Mutating a helical minibinder against a DUF4157 domain

A tryptophan, set just after a proline in a loop, is the landmark of the binding site on our target, a bacterial DUF4157 domain-containing protein. Nearby lie a short strand, a second tryptophan-bearing loop and a helical surface rich in aliphatic side chains and arginines. All structures and binding effects here are computed, and experiments might tell a different story.

Target sequence: MAQDSPFLASEAIERVGISLDAVRSALPSVEPESVLIRQAGLVMRRTWAPGILAVTTPWGVFAHPRVMWWFHSGTNGPELAELVVHELVHIEQLSSVGLVRHAAAYLGDYIGARRAGKSHREAYLGLAAEVEARTVARRISAGV

Starting binder: MKKSLREEIKELLIEYVKAVKNGKDVSEQVDKFVSLLKESPDVKKVINLAAKQLEEMVDEGKSLSADEKLKVEFAAKMLAFMVINKLAEEDE

Computed backbone of the complex, before any changes:
Amino acid sequence: MAQDSPFLASEAIERVGISLDAVRSALPSVEPESVLIRQAGLVMRRTWAPGILAVTTPWGVFAHPRVMWWFHSGTNGPELAELVVHELVHIEQLSSVGLVRHAAAYLGDYIGARRAGKSHREAYLGLAAEVEARTVARRISAGV
Amino acid sequence: MKKSLREEIKELLIEYVKAVKNGKDVSEQVDKFVSLLKESPDVKKVINLAAKQLEEMVDEGKSLSADEKLKVEFAAKMLAFMVINKLAEEDE
């Protein structure tokens, strides 16, 4: 029961000693204490490509049951925190360009890579929005 | 008689958003959009026309509530994810 209870982004981040001030400095439009992480339902997860563990929405971050288990079991703290910061970068991206334009750029980059002969994995890892999120999340996490 | 690409995308997205709002199956609309993307020599044009149409639906007069605008915006994200998922399945 409690293993799927929502948690705040700040809780996962602070658990591993990552500074909330460092997060706010890197992501000025994001307040980690206000971002709720909820379990994604089966209907939502059916729209996810393989390997997706979380999706940022206007209503908060929705995460795979495995991620919820990480939080509630106290395991994989550094990986959980990095994932959460990754999703916070997406919130920052959305605040600057809006959801429709963010989705359009995301899809355009993906299809461009696939037409160039890249695999799904190569296309996904190379998306500008994903590269930025991964880079920023790793930087903030490394500064613990 | 012959629909322009812009008109075809407009009609498709109107039906797509309607289906999302009513909780209906969207497979037909997603498949049609995938087909347009695969067959187009100018993918960026298709995507830009779709984005512009969705933005117009978000800005469709002052009568839309904030909640209704968010549903249209989320429908845009859903569409992108479902297209990516369909294209990822082709690697199998």
């Amino acid at each position: 029961m409690a293993q799927d209870s929502p948690f705040l982004a700040s809780e996962a981040i602070e658990r591993v000693g990552i500074s909330l001030d460092a997060v706010r400095s890197a992501l000025p439009s994001v307040e980690p204490e206000s971002v709720l992480i909820r379990q994604a339902g089966l209907v939502m997860r059916r729209t996810w490509a393989p390997g997706i563990l979380a999706v940022t929405t206007p209503w908060g971050v929705f995460a795979h049951p495995r991620v919820m288990w990480w939080f509630h079991s106290g395991t994989n703290g550094p990986e959980l925190a990095e994932l959460v910061v990754h999703e916070l970068v997406h919130i920052e991206q959305l605040s600057s360009v809006g959801l429709v334009r963010h989705a359009a750029a995301y899809l355009g980059d993906y299809i461009g890579a696939r037409r160039a002969g890249k695999s799904h994995r190569e296309a996904y890892l190379g998306l500008a929005a994903e590269v930025e999120a991964r880079t920023v999340a790793r930087r903030i996490s490394a500064g613990v | 008689m012959k629909k322009s690409l812009r008109e075809e995308i407009k009609e498709l997205l109107i039906e797509y958003v309607k289906a999302v709002k009513n909780g209906k199956d969207v497979s037909e609309q997603v498949d049609k959009f995938v087909s347009l993307l695969k067959e187009s020599p100018d993918v960026k044009k298709v995507i830009n026309l779709a984005a512009k149409q969705l933005e117009e639906m978000v800005d469709e007069g002052k009568s839309l509530s904030a909640d209704e605008k968010l549903k249209v915006e989320f429908a845009a994200k859903m569409l992108a994810f479902m297209v990516i998922n369909k294209l990822a399945e082709e690697d199998e």

The binder's fourth helix supplies most of the interface, running from the target's Pro58 and Trp59 to its Arg114 and His120. The second and third helices cover the target's Val100, Leu107 and Ile111. Every mutation is in the binder, and each mutant is built from and compared with the reference, the best design so far.

1. Glu73 to Val changes a fourth-helix residue that rests against the target's Leu99. Predicted affinity drops sharply, and the starting design remains the reference. The mutant has no reliable placement on the target, so we cannot read its contacts. Valine is short, β-branched and a poorer helix former than glutamate, which may be the trouble.

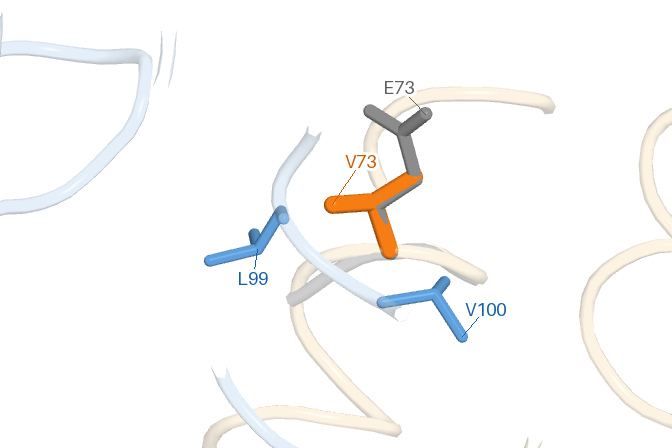
Glu73 to Val, overlaid on the reference pose near Leu99 and Val100, with the old side chain gray, the new one orange and target residues blue. Here and below, any dashes link polar atoms that lie close in one sampled model; the discussion ignores those that don't recur across predictions.

2. Glu73 to Tyr comes with Leu87 to Ile, further along the same helix. Glu73 touches the target's Leu99, while Leu87 meets its Tyr110 and Ile111 and makes a backbone hydrogen bond to its Arg114. With this pair, the binder ends up far worse in predicted binding, and both are dropped. Tyr73 reaches the target's Trp59, Leu99 and Val100, and Ile87 keeps the hydrophobic contacts but loses the hydrogen bond. The binder also loses its contact with target Pro58 through Leu70, and its bonds to the Thr56 and His120 backbones. The helix seems to sit differently, though we cannot say which mutation is responsible.

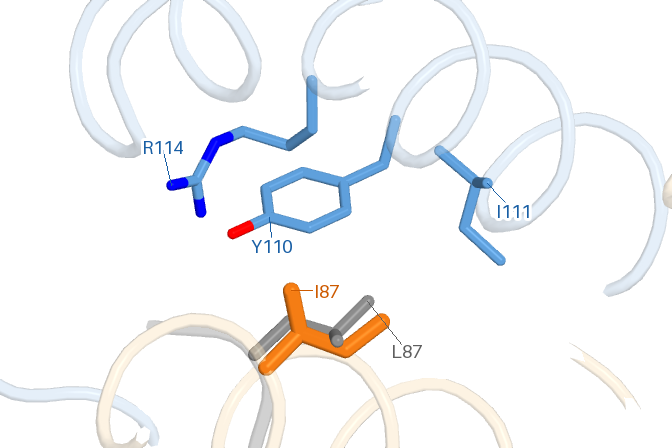
Leu87 to Ile with the target's Tyr110, Ile111 and Arg114.

3. Val43 to Thr alters a third-helix residue lying against the target's Ile111 and Arg115. With threonine in place, the binder roughly matches the reference in the predictions, and valine stays. Both contacts survive, probably because the two side chains have nearly the same shape.

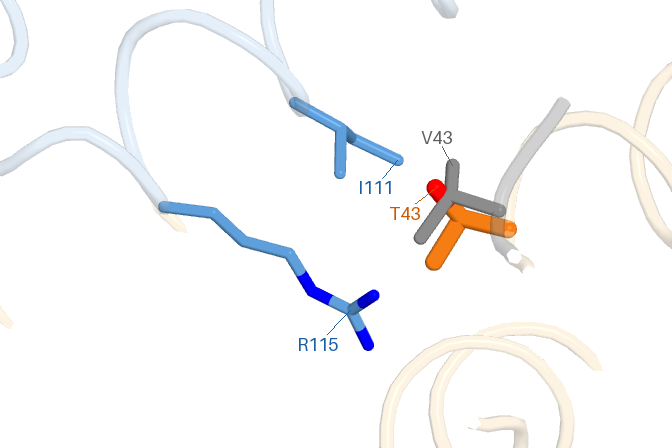
Val43 to Thr with the target's Ile111 and Arg115.

4. Lys77 to Arg replaces a fourth-helix residue that hydrogen-bonds to the backbone of target Thr56 and leans on target Leu99. Following this mutation, the binder is expected to bind more weakly, so lysine is kept. Arginine preserves both interactions and adds a hydrogen bond to the target's His102, while the binder's Asn85 picks up target Trp48. The contacts do not explain the decline, although the larger guanidinium group may be awkward to accommodate.

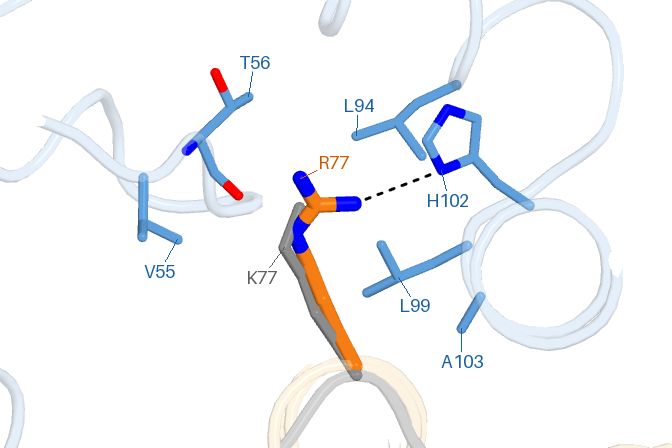
Lys77 to Arg with the target's Thr56, Leu99 and His102.

5. Glu73 to Lys reverses the charge of the residue beside the target's Leu99. This mutation favors binding in the model, and the mutant becomes the reference. Lys73 spans the target's Leu99 and Val100, and the binder's Phe74 gains target Pro58 and Leu99, although the binder's Leu54 leaves Val100. Lysine's long, flexible stem plausibly covers this hydrophobic patch while keeping its charge in solvent, which valine cannot do.

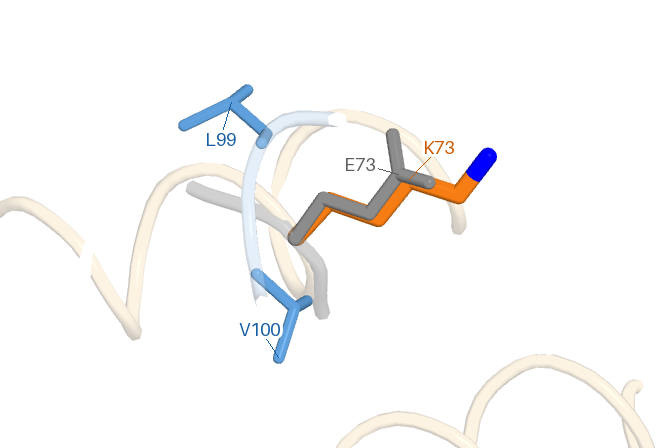
Glu73 to Lys with the target's Leu99 and Val100.

6. Asn85 to Lys lengthens a fourth-helix side chain that touches the target's Ala49. Predicted affinity rises greatly, and Lys85 is carried forward. It lies along the target's Arg46, Thr47, Trp48 and Ala49 and hydrogen-bonds to the Arg46 backbone. This is where a target helix ends, so lysine probably has the reach to satisfy an exposed carbonyl while its methylenes cover the adjoining loop.

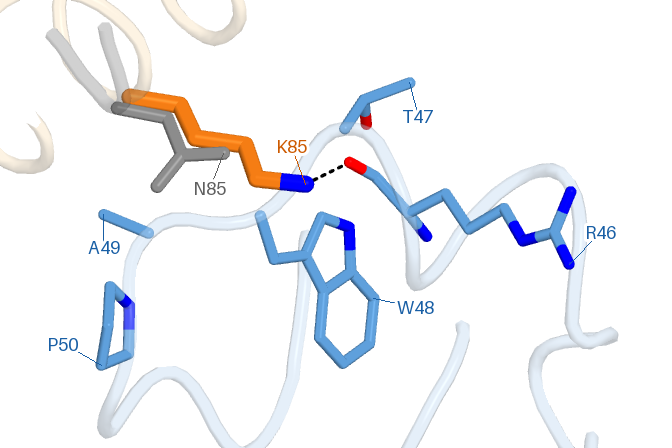
Asn85 to Lys with the target's Arg46, Thr47, Trp48 and Ala49.

7. Phe33 to Leu trims a second-helix residue that only grazes the target's Leu107. The binder ends up with worse predicted binding, and phenylalanine is retained. Leu33 has no persistent contact with the target. So faint a contact is a thin explanation, and the ring may matter more for supporting the binder's own helices.

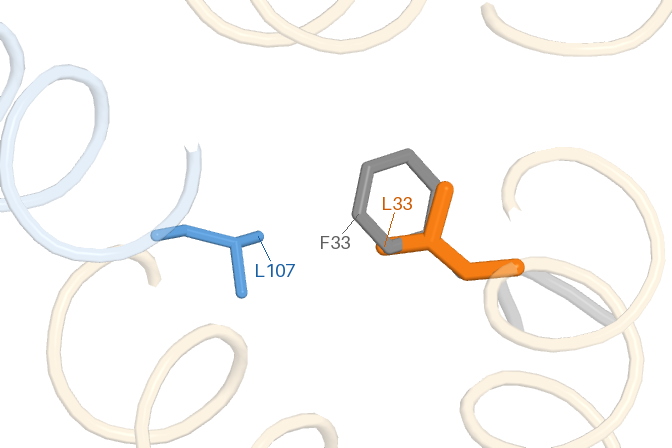
Phe33 to Leu with the target's Leu107.

8. Phe74 to Gln removes a fourth-helix ring that sits among the target's Thr57, Pro58, Trp59 and Leu99. With glutamine in place, the binder underperforms the reference in the model and is set aside. Gln74 still meets the loop residues, though not Leu99. A polar amide is presumably a poorer partner than an aromatic face for the proline and tryptophan rings.

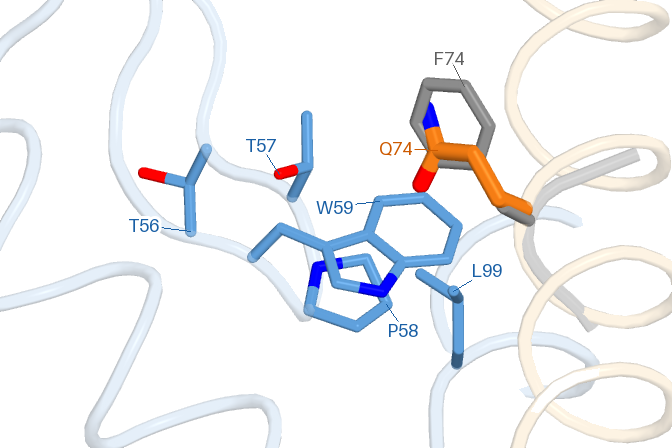
Phe74 to Gln with the target's Thr57, Pro58, Trp59 and Leu99.

9. Lys85 to Trp replaces the side chain that runs along target Arg46 to Ala49 and bonds to the Arg46 backbone. The resulting binder is predicted to bind much more weakly, so Lys85 stays. Tryptophan touches the target's Ala49 and His120 but gives up the hydrogen bond and the rest of that stretch. New contacts elsewhere, from binder Leu54 to target Val100 and binder Ala80 to target Ala103, do not compensate. A rigid indole apparently cannot follow lysine's path to the backbone.

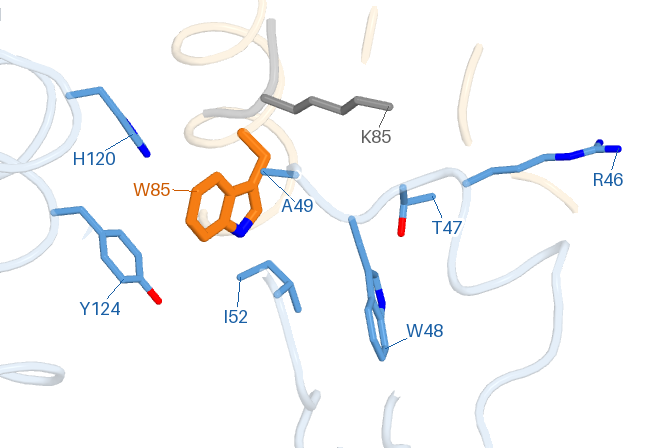
Lys85 to Trp with the target's Arg46 to Ala49 and His120.

10. Phe81 to Asn changes a mid-interface residue of the fourth helix, nestled among the target's Trp48, Ile52, Val55 and Tyr106. The mutation strongly disfavors predicted binding and is discarded. Asn81 merely brushes the target's Thr47 and Val55. The binder's Lys71, Lys77 and Lys85 also lose their respective holds on target Trp59, the Thr56 backbone and Thr47. A small polar residue likely leaves this hydrophobic pocket unfilled and loosens the helix on either side.

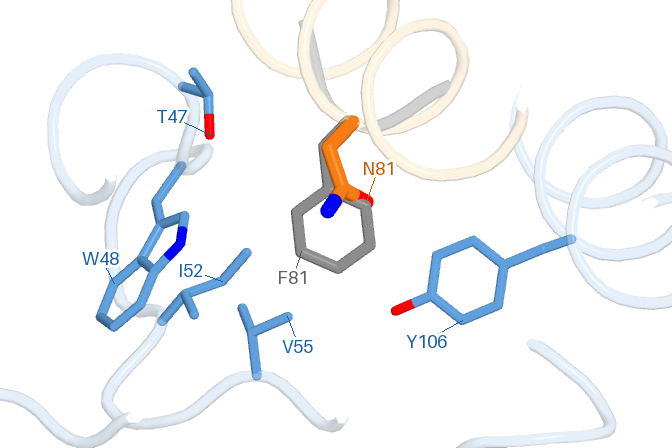
Phe81 to Asn with the target's Trp48, Ile52, Val55 and Tyr106.

11. Ala75 to Ser and Met78 to Leu change two fourth-helix residues, neither in regular contact with the target. Predicted affinity goes up, and both mutations enter the reference. Ser75 remains clear of the target, whereas Leu78 settles against its Thr47. That added hydrophobic contact is a plausible reason, but neither mutation is tested alone.

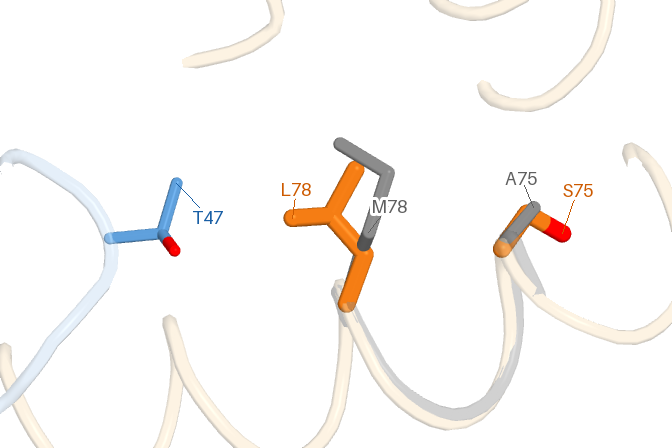
Met78 to Leu and Ala75 to Ser, with the target's Thr47.

12. Lys77 to Gln removes the charge from the residue that bonds to the target's Thr56 backbone and touches its Leu99. By prediction, the binder ends up binding about as well as before, and lysine stays. Glutamine makes both interactions, although binder Phe74 loses target Leu99 and binder Phe81 loses target Trp48 and Ile52. Given the arginine result, a slim hydrogen-bond donor seems to matter more here than positive charge.

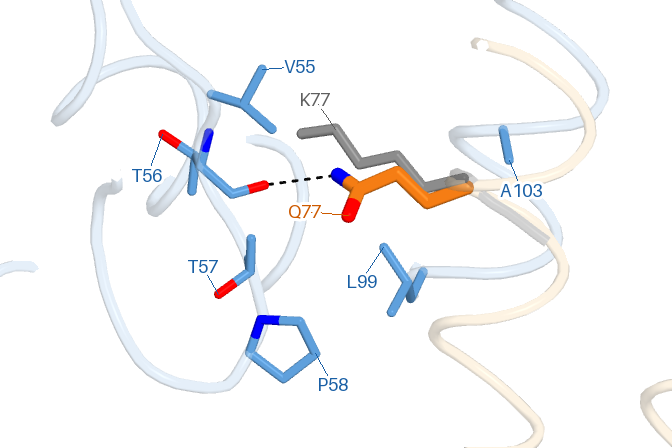
Lys77 to Gln with the target's Thr56 and Leu99.

13. Glu56 to Leu and Asp59 to Asn remove two acidic groups from the binder's third helix, neither of which engages the target. With both in place, the mutant is modelled as level with the reference and is not adopted. The new residues also stay out of the interface, which probably explains the indifference.

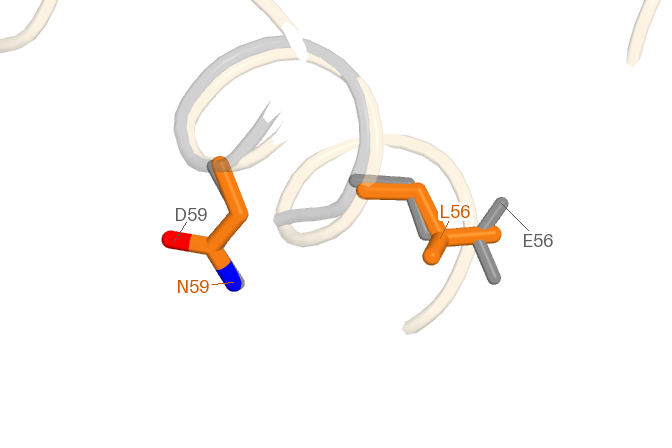
Glu56 to Leu and Asp59 to Asn, with no target residue near enough to draw.

14. Leu70 to Phe enlarges a residue early in the fourth helix that rests on the target's Pro58. After this mutation, computed binding is far weaker, and leucine is kept. Phe70 contacts the target's Trp59 instead, while binder Phe74 loses both Pro58 and Trp59, and binder Phe81 loses target Tyr106. The extra ring seems to crowd the loop and displace a well-fitted neighbor.

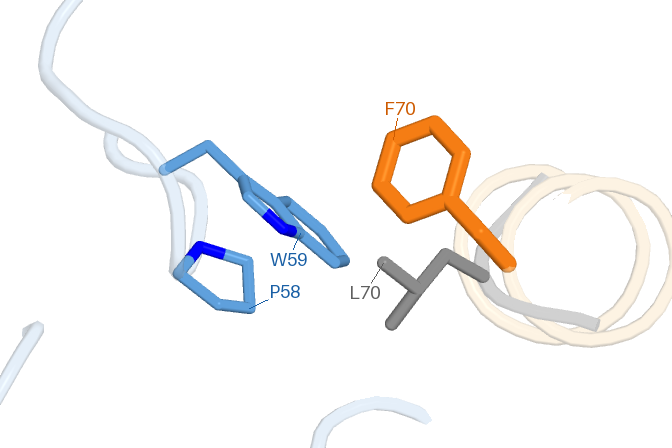
Leu70 to Phe with the target's Pro58 and Trp59.

15. Ile14 to Ala, in the first helix and off the interface, is combined with Lys77 to Gln, at the contact with target Thr56 and Leu99. Together they have an essentially neutral influence on predicted binding, and the reference stands. Ala14 stays off the target, Gln77 again keeps lysine's interactions, and binder Phe74 again loses target Leu99. Since glutamine alone is neutral, the alanine appears to add little.

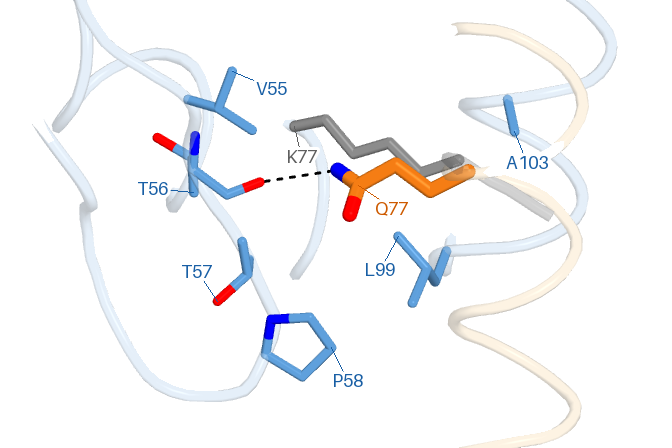
Lys77 to Gln in the double mutant, with the target's Thr56 and Leu99.

16. Val43 to Ala shrinks the residue against target Ile111 and Arg115, and Phe74 to Tyr adds a hydroxyl to the ring among target Thr57, Pro58, Trp59 and Leu99. Predicted affinity stays about the same, and neither is kept. Ala43 only skims its partners, but the binder's Pro41 gains a backbone hydrogen bond to Arg115. Tyr74 holds the loop and, like glutamine, loses Leu99. This suggests that the ring matters more than the Leu99 contact, though the two mutations could offset each other.

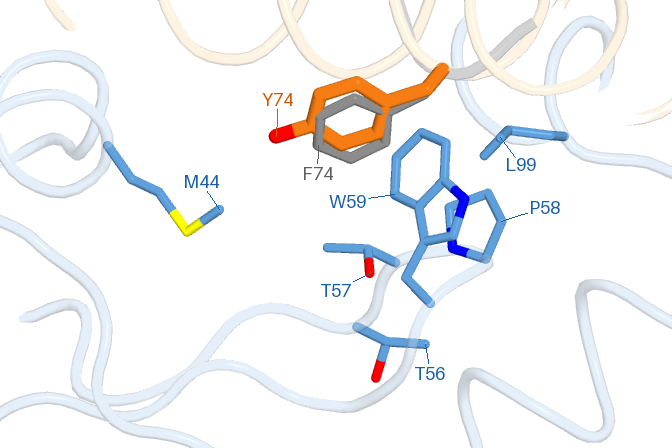
Phe74 to Tyr with the target's Thr57, Pro58, Trp59 and Leu99.

17. Val20 to Leu enlarges a first-helix residue outside the interface. The binder ends up with much the same predicted binding, so valine remains. Leu20 does not engage the target either. Binder Leu78 loses target Thr47 at no evident cost, a reason for caution about that contact's importance.

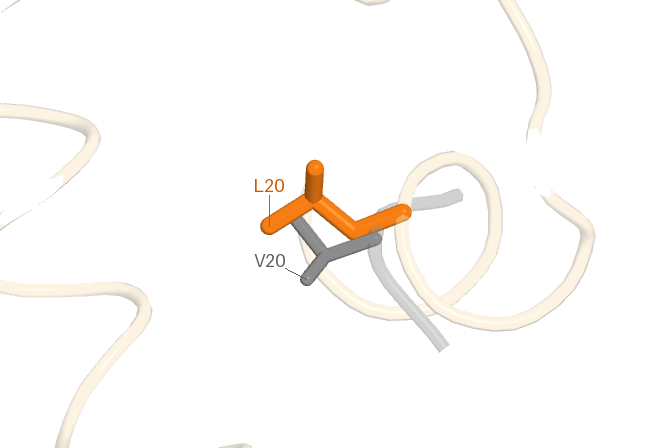
Val20 to Leu, with no target residue near enough to draw.

18. Asp67 to Glu extends a fourth-helix side chain that hydrogen-bonds to the target's Trp59. With glutamate in place, the binder is predicted to roughly match the reference, and aspartate stays. Glu67 keeps the bond and also lies against the tryptophan. Either carboxylate seems able to serve this edge of the site.

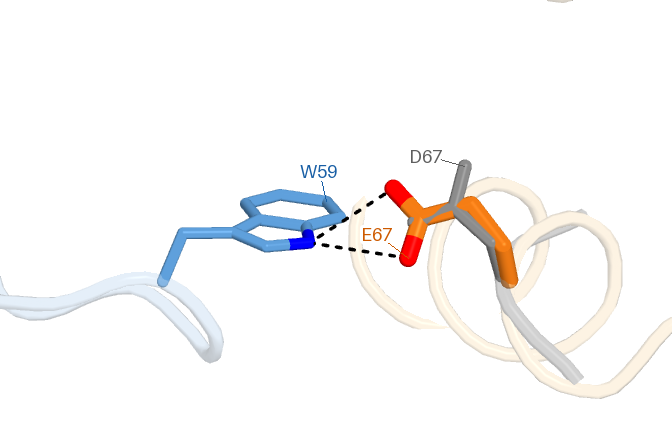
Asp67 to Glu with the target's Trp59.

The best design overall is mutant 11, which carries Glu73 to Lys, Ala75 to Ser, Met78 to Leu and Asn85 to Lys. Its predicted binding is far better than the starting binder's, and its interface is modelled with confidence.

Final binder: MKKSLREEIKELLIEYVKAVKNGKDVSEQVDKFVSLLKESPDVKKVINLAAKQLEEMVDEGKSLSADEKLKVKFSAKLLAFMVIKKLAEEDE

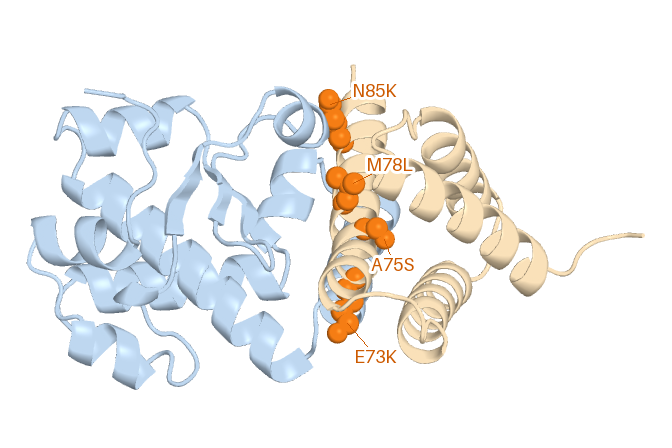
The final complex, with the target pale blue, the binder pale orange and the side chains that differ from the start as orange spheres.

For this target, the predictions favor a helix with hydrophobic anchors and long, slender polar side chains between them. Binder position 81 wants a large hydrophobe such as phenylalanine in the pocket of target Trp48, Ile52, Val55 and Tyr106. Position 74 wants an aromatic ring against target Pro58 and Trp59, with leucine beside it at 70. Lysine is favored at 85, reaching the target's Arg46 backbone, and at 73, across its Leu99 and Val100. Lysine or glutamine serves at 77 for the target's Thr56 backbone, and either acid at 67 for its Trp59. The binder's Phe33 is worth keeping, as is the Ser75 and Leu78 pair, while position 43 looks tolerant. The salt bridges from binder Glu55 and Asp91 to target Arg101 and Arg114 are present in the final model but untested.

The predictions argue against polar amides at binder positions 74 and 81, bulky rings at 70 and 85, valine at 73, arginine at 77, and Tyr73 combined with Ile87. An extra contact is little recommendation when it comes at the expense of the aromatic anchors or the hydrogen bonds to the target's backbone.